Target, the protein component of ribonuclease P from Xylella fastidiosa: MNSCKRFPRSARICLRSEYYVAFEQGRRYSSVLLRLHHLPTSGPVRLGLVVSRRVDIRAVNRNRIKRALREVMRQIAYKLVPGDYVVVVRQTAKDVSNAELSVALLSLLRRIGALPLAPIDNAMLPFFERNCSRK

Starting binder, a nanobody numbered sequentially along its chain: QVQLQESGGGLEQPGGSLRLSCATSGVGYTVLLDGWYRQAPGKQRELVATFYKSGGTDYADFVEGRFTISRDNAKNTVYLQMNGLRPEDTAVYYCHAFLISRRTGRISEYWGQGTQVTVSS

Modelled complex:
Amino acid sequence: MNSCKRFPRSARICLRSEYYVAFEQGRRYSSVLLRLHHLPTSGPVRLGLVVSRRVDIRAVNRNRIKRALREVMRQIAYKLVPGDYVVVVRQTAKDVSNAELSVALLSLLRRIGALPLAPIDNAMLPFFERNCSRK
Amino acid sequence: QVQLQESGGGLEQPGGSLRLSCATSGVGYTVLLDGWYRQAPGKQRELVATFYKSGGTDYADFVEGRFTISRDNAKNTVYLQMNGLRPEDTAVYYCHAFLISRRTGRISEYWGQGTQVTVSS
């Protein structure tokens, strides 16, 4: 019952104008699989996903990719710098596993400065050991 | 147990080459090598190269085509071939992995102890 909540809809960027602000004013990093934009704000962590038909014409696969990326954000949002995060999925991600999509997003979040580096002498940092309901 | 074992560092001349290795093991986890990072004295850790098992690689801009990441699936080992070394490449090089618990799906991370690369000025 007190397990981590699903990624709520209020934490999703819904307005096209908000996507454009993140694209224009946010910081940006790209990988072979994903492009990440981060617009720091005083508000909560929010997520926008862009998975176009150019990635895959099949909605089931686009939804698989969306769910995988949402799950990463659900596990780590409490550690992230506040603001709007927009993830643009590139065509190379079409057949990439959920685990590899997770690595790609986590790596970009670290590169953009939104996810703190774990101390090396404390090499295991459980992302979700913190109970979401206990915060 | 999870282990990341880096090796292959050392002292080299400018323009020289080194090959770093990172061997992994992990019981109870899917171990996903993220790639290689480095940390020079007084600086923050920074990404050098990322490897995606399903395809593709990313390199930091400072790599400028000089380094190549690769792997040997039979040995669970990832390599970083470093050519055209420069004094600015002097750092401790770490491999990094994300771990996914096979039982719970929990994501965590693990760093090796690092291997020193020194390029004389």

The site combined a nonpolar helical patch around the target's Ala99 and Val103 with the charged Glu100, Arg110 and Arg111, flanked by loops carrying Val32 and Leu117. The nanobody met it with its three binding loops (CDR1 to CDR3) and part of its framework. Every structure and binding effect described here was computed, not measured.

## Step 1: Ser54, Arg106, Ile107, Tyr110

The variant with serine 54 to asparagine, arginine 106 to methionine, isoleucine 107 to lysine and tyrosine 110 to leucine was predicted to bind far worse than the start. It had no reliable pose. Ile107, in CDR3, had rested against the target's Gln75 and Phe127, where a charge may have been costly.

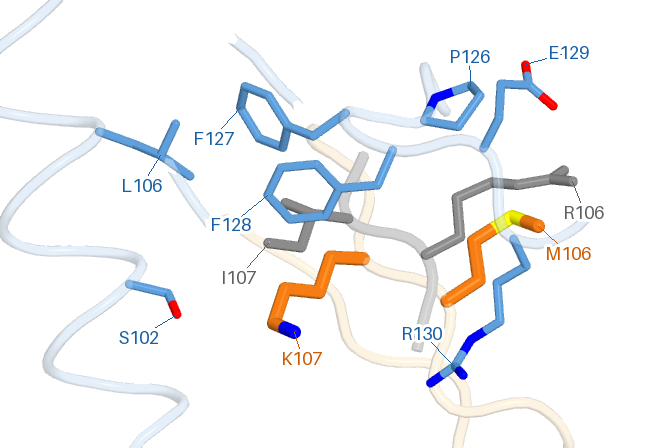
Isoleucine 107 to lysine and arginine 106 to methionine near the target's Phe127 and Phe128, with old side chains gray, new ones orange and target residues blue. The close-ups each come from a single predicted structure, whose polar contacts are dashed; the text follows the consensus of the predictions, so the two can differ.

## Step 2: Leu32, Tyr52, Gly105, Ile107

For leucine 32 to lysine, tyrosine 52 to tryptophan, glycine 105 to leucine and isoleucine 107 to phenylalanine, the computed verdict was neutral. Lys32 exchanged packing on the target's Ala99 for a salt bridge to Glu100. Trp52 still covered the target's Ala104, Leu105 reached its Glu71, and Phe107 found its Ile76 and Leu106. These new contacts brought no net gain, and the start remained the running best.

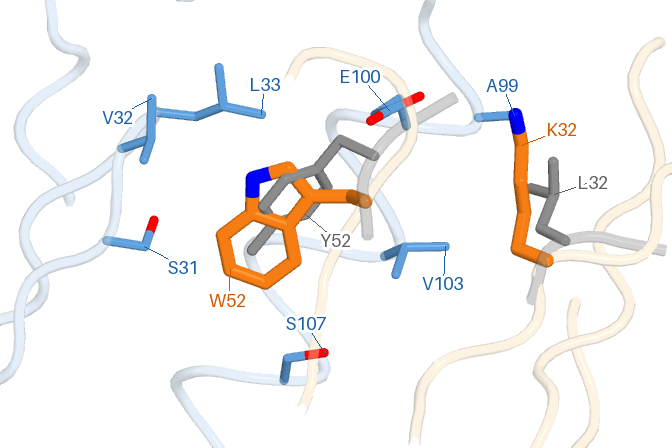
Tyrosine 52 to tryptophan and leucine 32 to lysine, with the target's Ser31, Glu100 and Val103.

## Step 3: Ser54, Gly56, Thr57

With serine 54 to asparagine, glycine 56 to isoleucine and threonine 57 to valine, predicted binding moved neither up nor down. These CDR2 positions had only grazed the target, and the new side chains found no firm hold as the pose shifted. The edits were not kept.

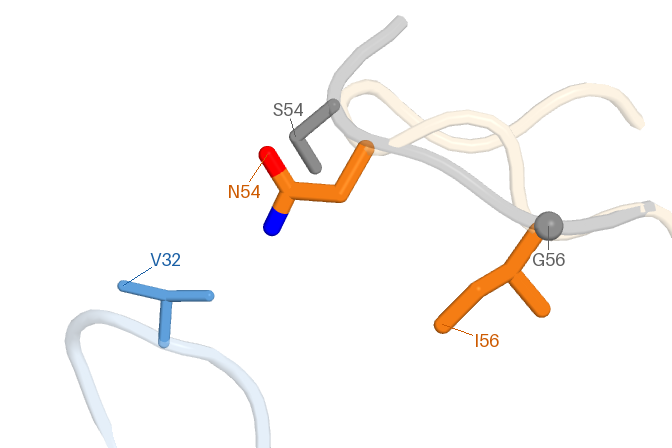
Serine 54 to asparagine and glycine 56 to isoleucine near the target's Val32, with the old binder laid onto the new pose.

## Step 4: Ser54, Phe98

Serine 54 to tyrosine with phenylalanine 98 to leucine came out worse in predicted binding, and the pose was uncertain. The ring of Phe98, in CDR3, had lain against the target's Val103, Leu106 and Phe127. Leucine perhaps filled that space less well, although the bulkier Tyr54 could also have contributed.

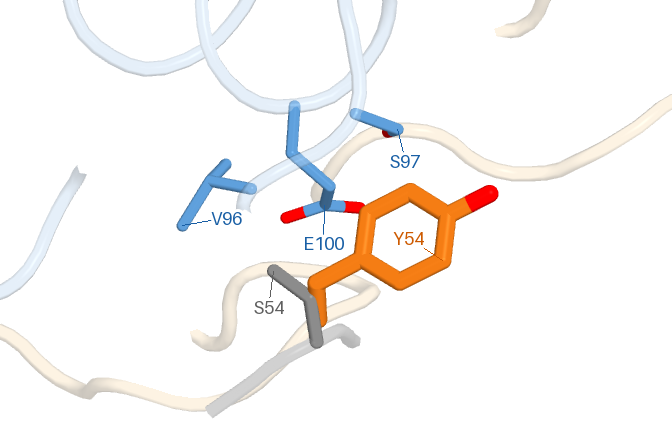
Serine 54 to tyrosine near the target's Val96 and Glu100, laid onto the earlier pose.

## Step 5: Ser54, Gly105, Ile107, Tyr110

The variant with serine 54 to aspartate, glycine 105 to valine, isoleucine 107 to arginine and tyrosine 110 to histidine was predicted to bind far worse. No dependable pose emerged. As in step 1, position 107 took a charge and Tyr110, which had contacted the target's Ala123, was replaced, so either could have mattered.

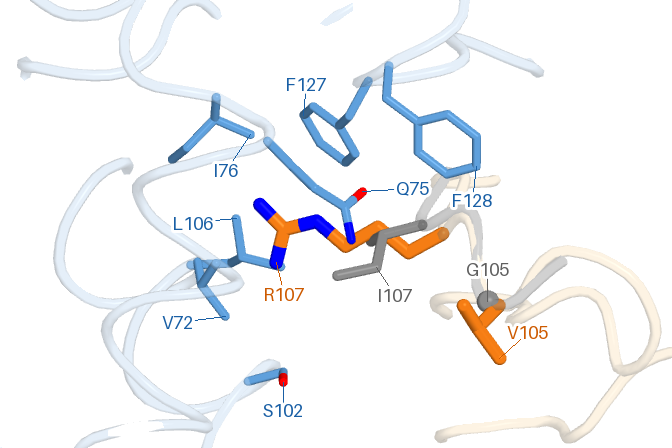
Isoleucine 107 to arginine and glycine 105 to valine near the target's Gln75 and Phe127, laid onto the earlier pose.

## Step 6: Asp34, Lys53, Leu99, Glu109

For aspartate 34 to methionine, lysine 53 to histidine, leucine 99 to isoleucine and glutamate 109 to tryptophan, the computed verdict was a large loss. The binder could not be placed with confidence. Methionine could not reproduce the hydrogen bond from Asp34 to the target's Ser107, nor tryptophan the salt bridge from Glu109 to the target's Arg110.

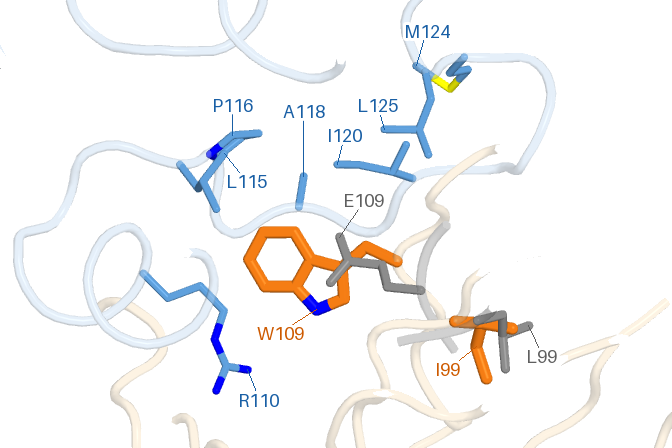
Glutamate 109 to tryptophan and leucine 99 to isoleucine, with the target's Arg110 and Met124.

## Step 7: Tyr52, Gly105, Ser108

With tyrosine 52 to lysine, glycine 105 to valine and serine 108 to tryptophan, predicted binding fell steeply. The pose was unresolved. Tyr52, in CDR2, had covered the target's Val32, Leu33 and Ala104, a nonpolar surface probably better suited to a ring than to a flexible, charged chain.

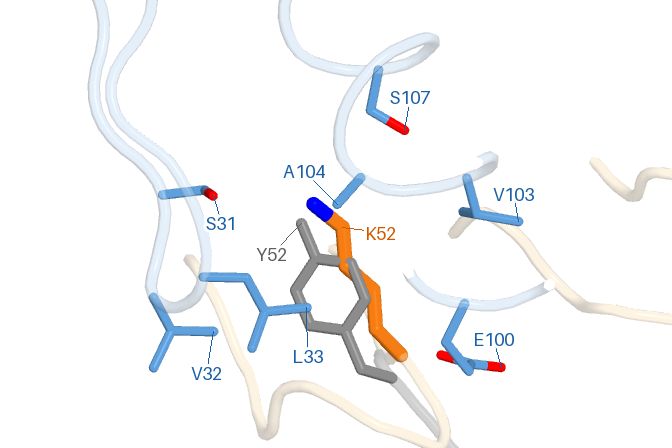
Tyrosine 52 to lysine near the target's Val32, Leu33 and Ala104, laid onto the earlier pose.

## Step 8: Asp58, Phe98, Thr104, Tyr110

Aspartate 58 to leucine, phenylalanine 98 to asparagine, threonine 104 to serine and tyrosine 110 to histidine left a binder predicted to be weaker. Its placement was doubtful. Asparagine put a polar group where Phe98 had met nonpolar side chains, and leucine removed an acid that had touched the target's Ser31 and could pair with its Arg111.

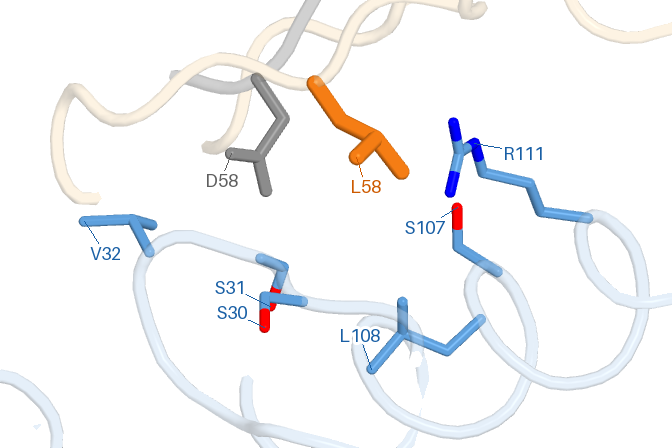
Aspartate 58 to leucine, with the target's Ser31 and Arg111.

## Step 9: Tyr52, Phe98, Arg106, Glu109

The variant with tyrosine 52 to arginine, phenylalanine 98 to glycine, arginine 106 to tryptophan and glutamate 109 to methionine was predicted to bind far worse. No credible pose remained. Two contacting rings and the acid facing the target's Arg110 had gone at once, so no single cause could be assigned.

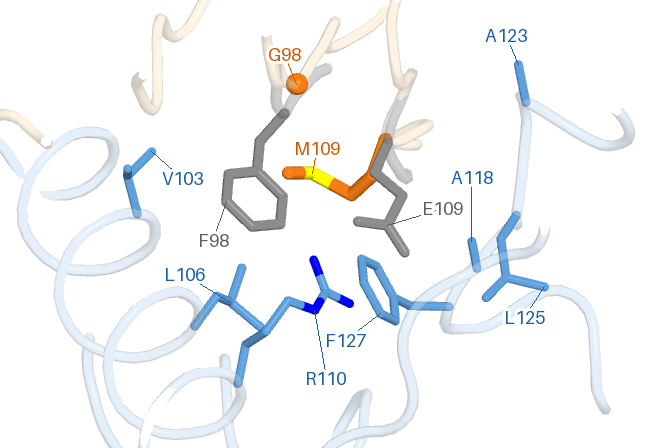
Glutamate 109 to methionine and phenylalanine 98 to glycine near the target's Arg110 and Val103, laid onto the earlier pose.

## Step 10: Lys53, Asp58, Arg106, Glu109

For lysine 53 to tyrosine, aspartate 58 to glycine, arginine 106 to phenylalanine and glutamate 109 to serine, the computed verdict was a heavy loss. The pose was unreliable. Arg106 had leaned on the target's Phe128, but offering a ring there did not offset the removal of four charges, including the partner of the target's Arg110.

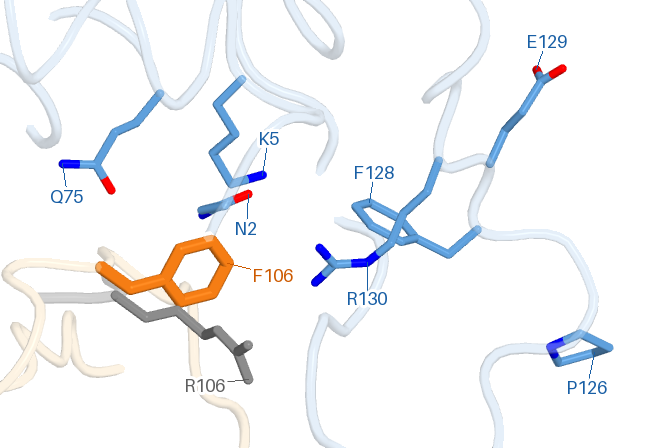
Arginine 106 to phenylalanine, with the target's Phe128 and Glu129.

## Step 11: Tyr29, Leu99, Gly105

With tyrosine 29 to serine, leucine 99 to methionine and glycine 105 to serine, predicted binding rose. This became the running best. Ser105, in CDR3, touched the target's Glu71 and hydrogen-bonded through its backbone to the target's Gln75, which glycine had only brushed. That may have helped, although Leu105 had made similar contacts in step 2 without net benefit. Positions 29 and 99 lost contact with the target's Met124.

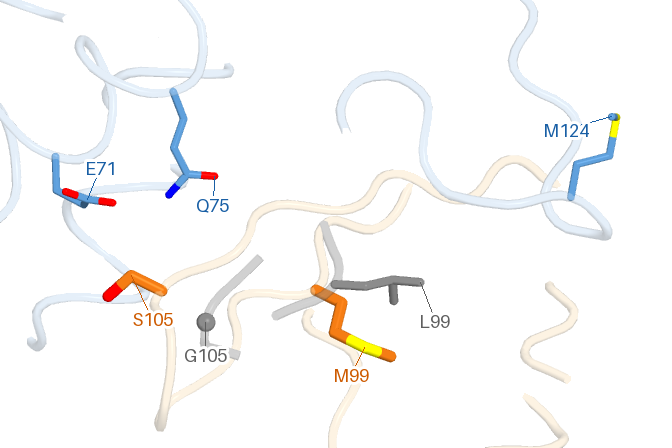
Glycine 105 to serine and leucine 99 to methionine, with the target's Glu71, Gln75 and Met124.

## Step 12: Tyr52, Ser105, Glu109

Tyrosine 52 to leucine, serine 105 to glycine and glutamate 109 to aspartate came out far below the running best in predicted binding. The pose was no longer trustworthy. Leucine lacked the flat face that had covered the target's Val32 and Ala104, and aspartate, one carbon shorter than glutamate, may have reached the target's Arg110 poorly.

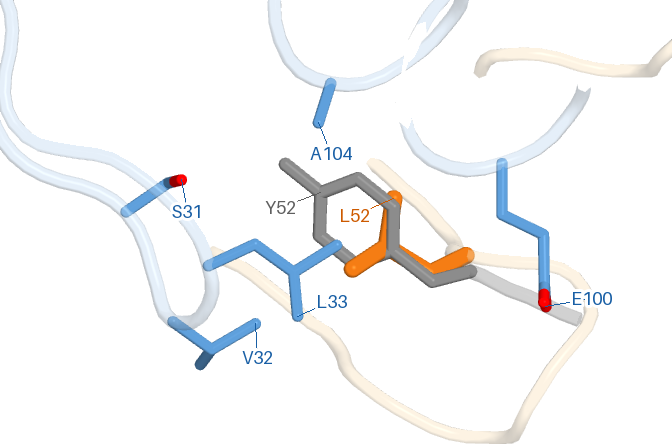
Tyrosine 52 to leucine, with the target's Val32 and Ala104.

## Step 13: Tyr52, Phe98

The variant with tyrosine 52 to phenylalanine and phenylalanine 98 to proline was predicted to bind worse. Phe52 kept the target's Ala104 but lost Val32, while Pro98 kept the target's Val103 but lost Leu106. Each smaller side chain covered less surface, a plausible source of the decline.

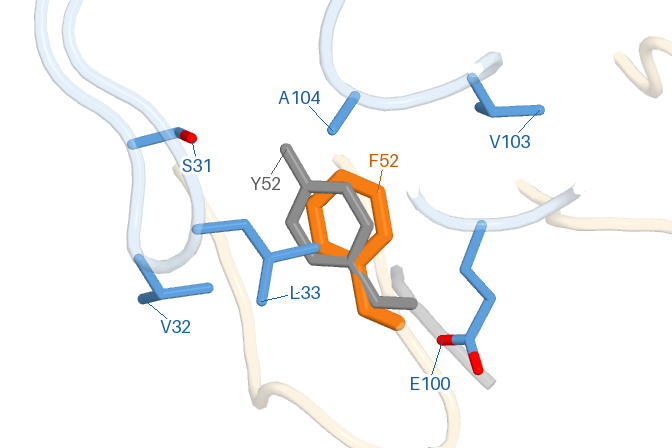
Tyrosine 52 to phenylalanine, with the target's Val32, Leu33 and Ala104.

## Step 14: Asp34, Tyr59

For aspartate 34 to methionine and tyrosine 59 to leucine, the computed verdict was a large gain. Both edits were carried forward. Neither new side chain held a steady contact, and the hydrogen bond to the target's Ser107 disappeared. The pose shifted, however, bringing the binder's Leu33 onto the target's Val103 and its Ile107 onto both Ala99 and Val103, while Ser105 let go of the target's Gln75. The benefit may have come from this reseating. Met34 had also appeared in step 6, so that loss probably depended on its companion edits.

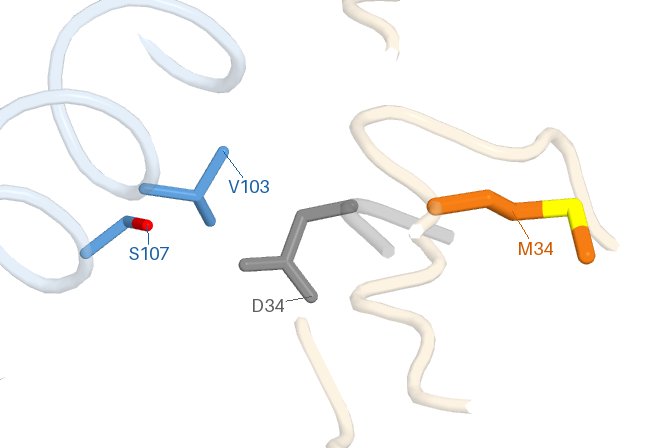
Aspartate 34 to methionine, with the target's Val103 and Ser107.

## Step 15: Met34, Arg103, Ser105, Ser108

With methionine 34 to glutamate, arginine 103 to threonine, serine 105 to glycine and serine 108 to methionine, predicted binding moved upward. This became the running best. None of the four made steady contact, so direct interactions did not explain the gain. Elsewhere, the binder's Asp58 gained a salt bridge to the target's Arg111, and Lys53 settled against the target's Glu100 as Ser54 lost its hydrogen bonds there.

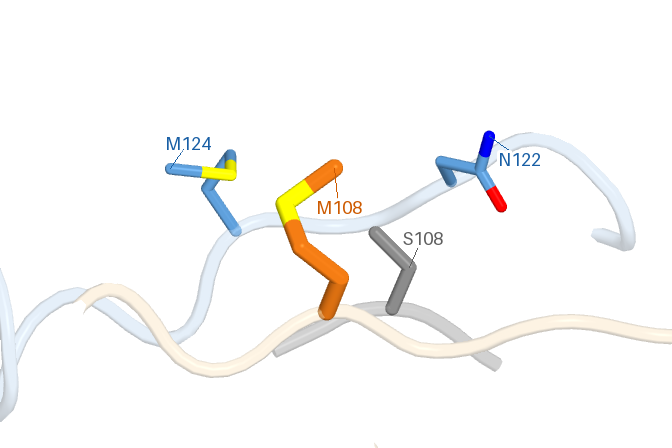
Serine 108 to methionine, with the target's Asn122 and Met124.

## Step 16: Asp58, Ile107, Glu109

Aspartate 58 to serine, isoleucine 107 to valine and glutamate 109 to aspartate left a binder predicted to be far weaker. Its pose was uncertain. Serine gave up the charge paired with the target's Arg111, valine offered less surface to its Ala99, Val103 and Phe128, and aspartate shortened the reach toward its Arg110.

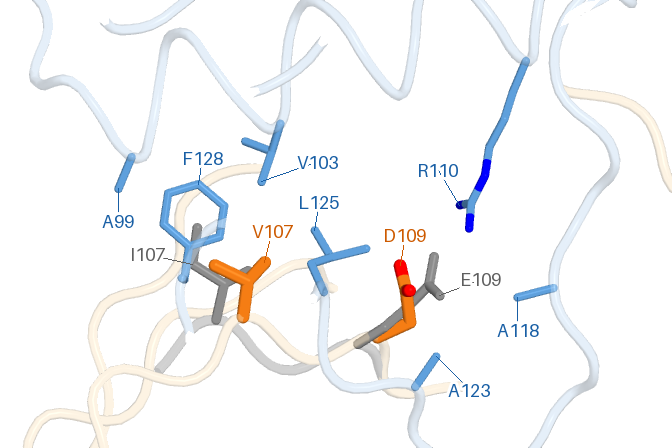
Isoleucine 107 to valine and glutamate 109 to aspartate near the target's Val103, Arg110 and Phe128, laid onto the earlier pose.

## The final design

The best design overall came from step 15: QVQLQESGGGLEQPGGSLRLSCATSGVGSTVLLEGWYRQAPGKQRELVATFYKSGGTDLADFVEGRFTISRDNAKNTVYLQMNGLRPEDTAVYYCHAFMISRTTGRIMEYWGQGTQVTVSS

It differed from the start by Ser29, Glu34, Leu59, Met99, Thr103 and Met108, and was predicted to bind far better, with a confident pose. None of those six residues was among its main contacts.

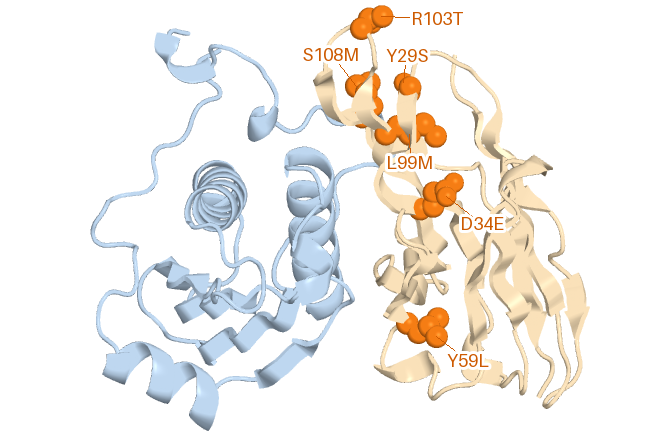
The final complex, target pale blue and binder pale orange, with side chains that differ from the start as orange spheres.

## What the target wanted

The predictions favored nonpolar cover for the target's Val103, supplied by the binder's Leu32, Leu33, Phe98 and Ile107, and a large aromatic side chain at binder position 52 for the target's Val32 and Leu33. They favored acids opposite the target's arginines, Glu109 for Arg110 and Asp58 for Arg111, with the binder's Arg106 paired to the target's Glu129. The framework's Tyr37, Arg45 and Trp111 covered the target's Leu117, and Leu47 lay against its Arg111.

The predictions disfavored variants that shrank Phe98, put a positive charge at binder position 52 or 107, removed the acid at 58, or shortened or neutralized Glu109. Because edits always came in groups, these preferences remained inferences. Every predicted gain left those contact residues intact and changed positions around them.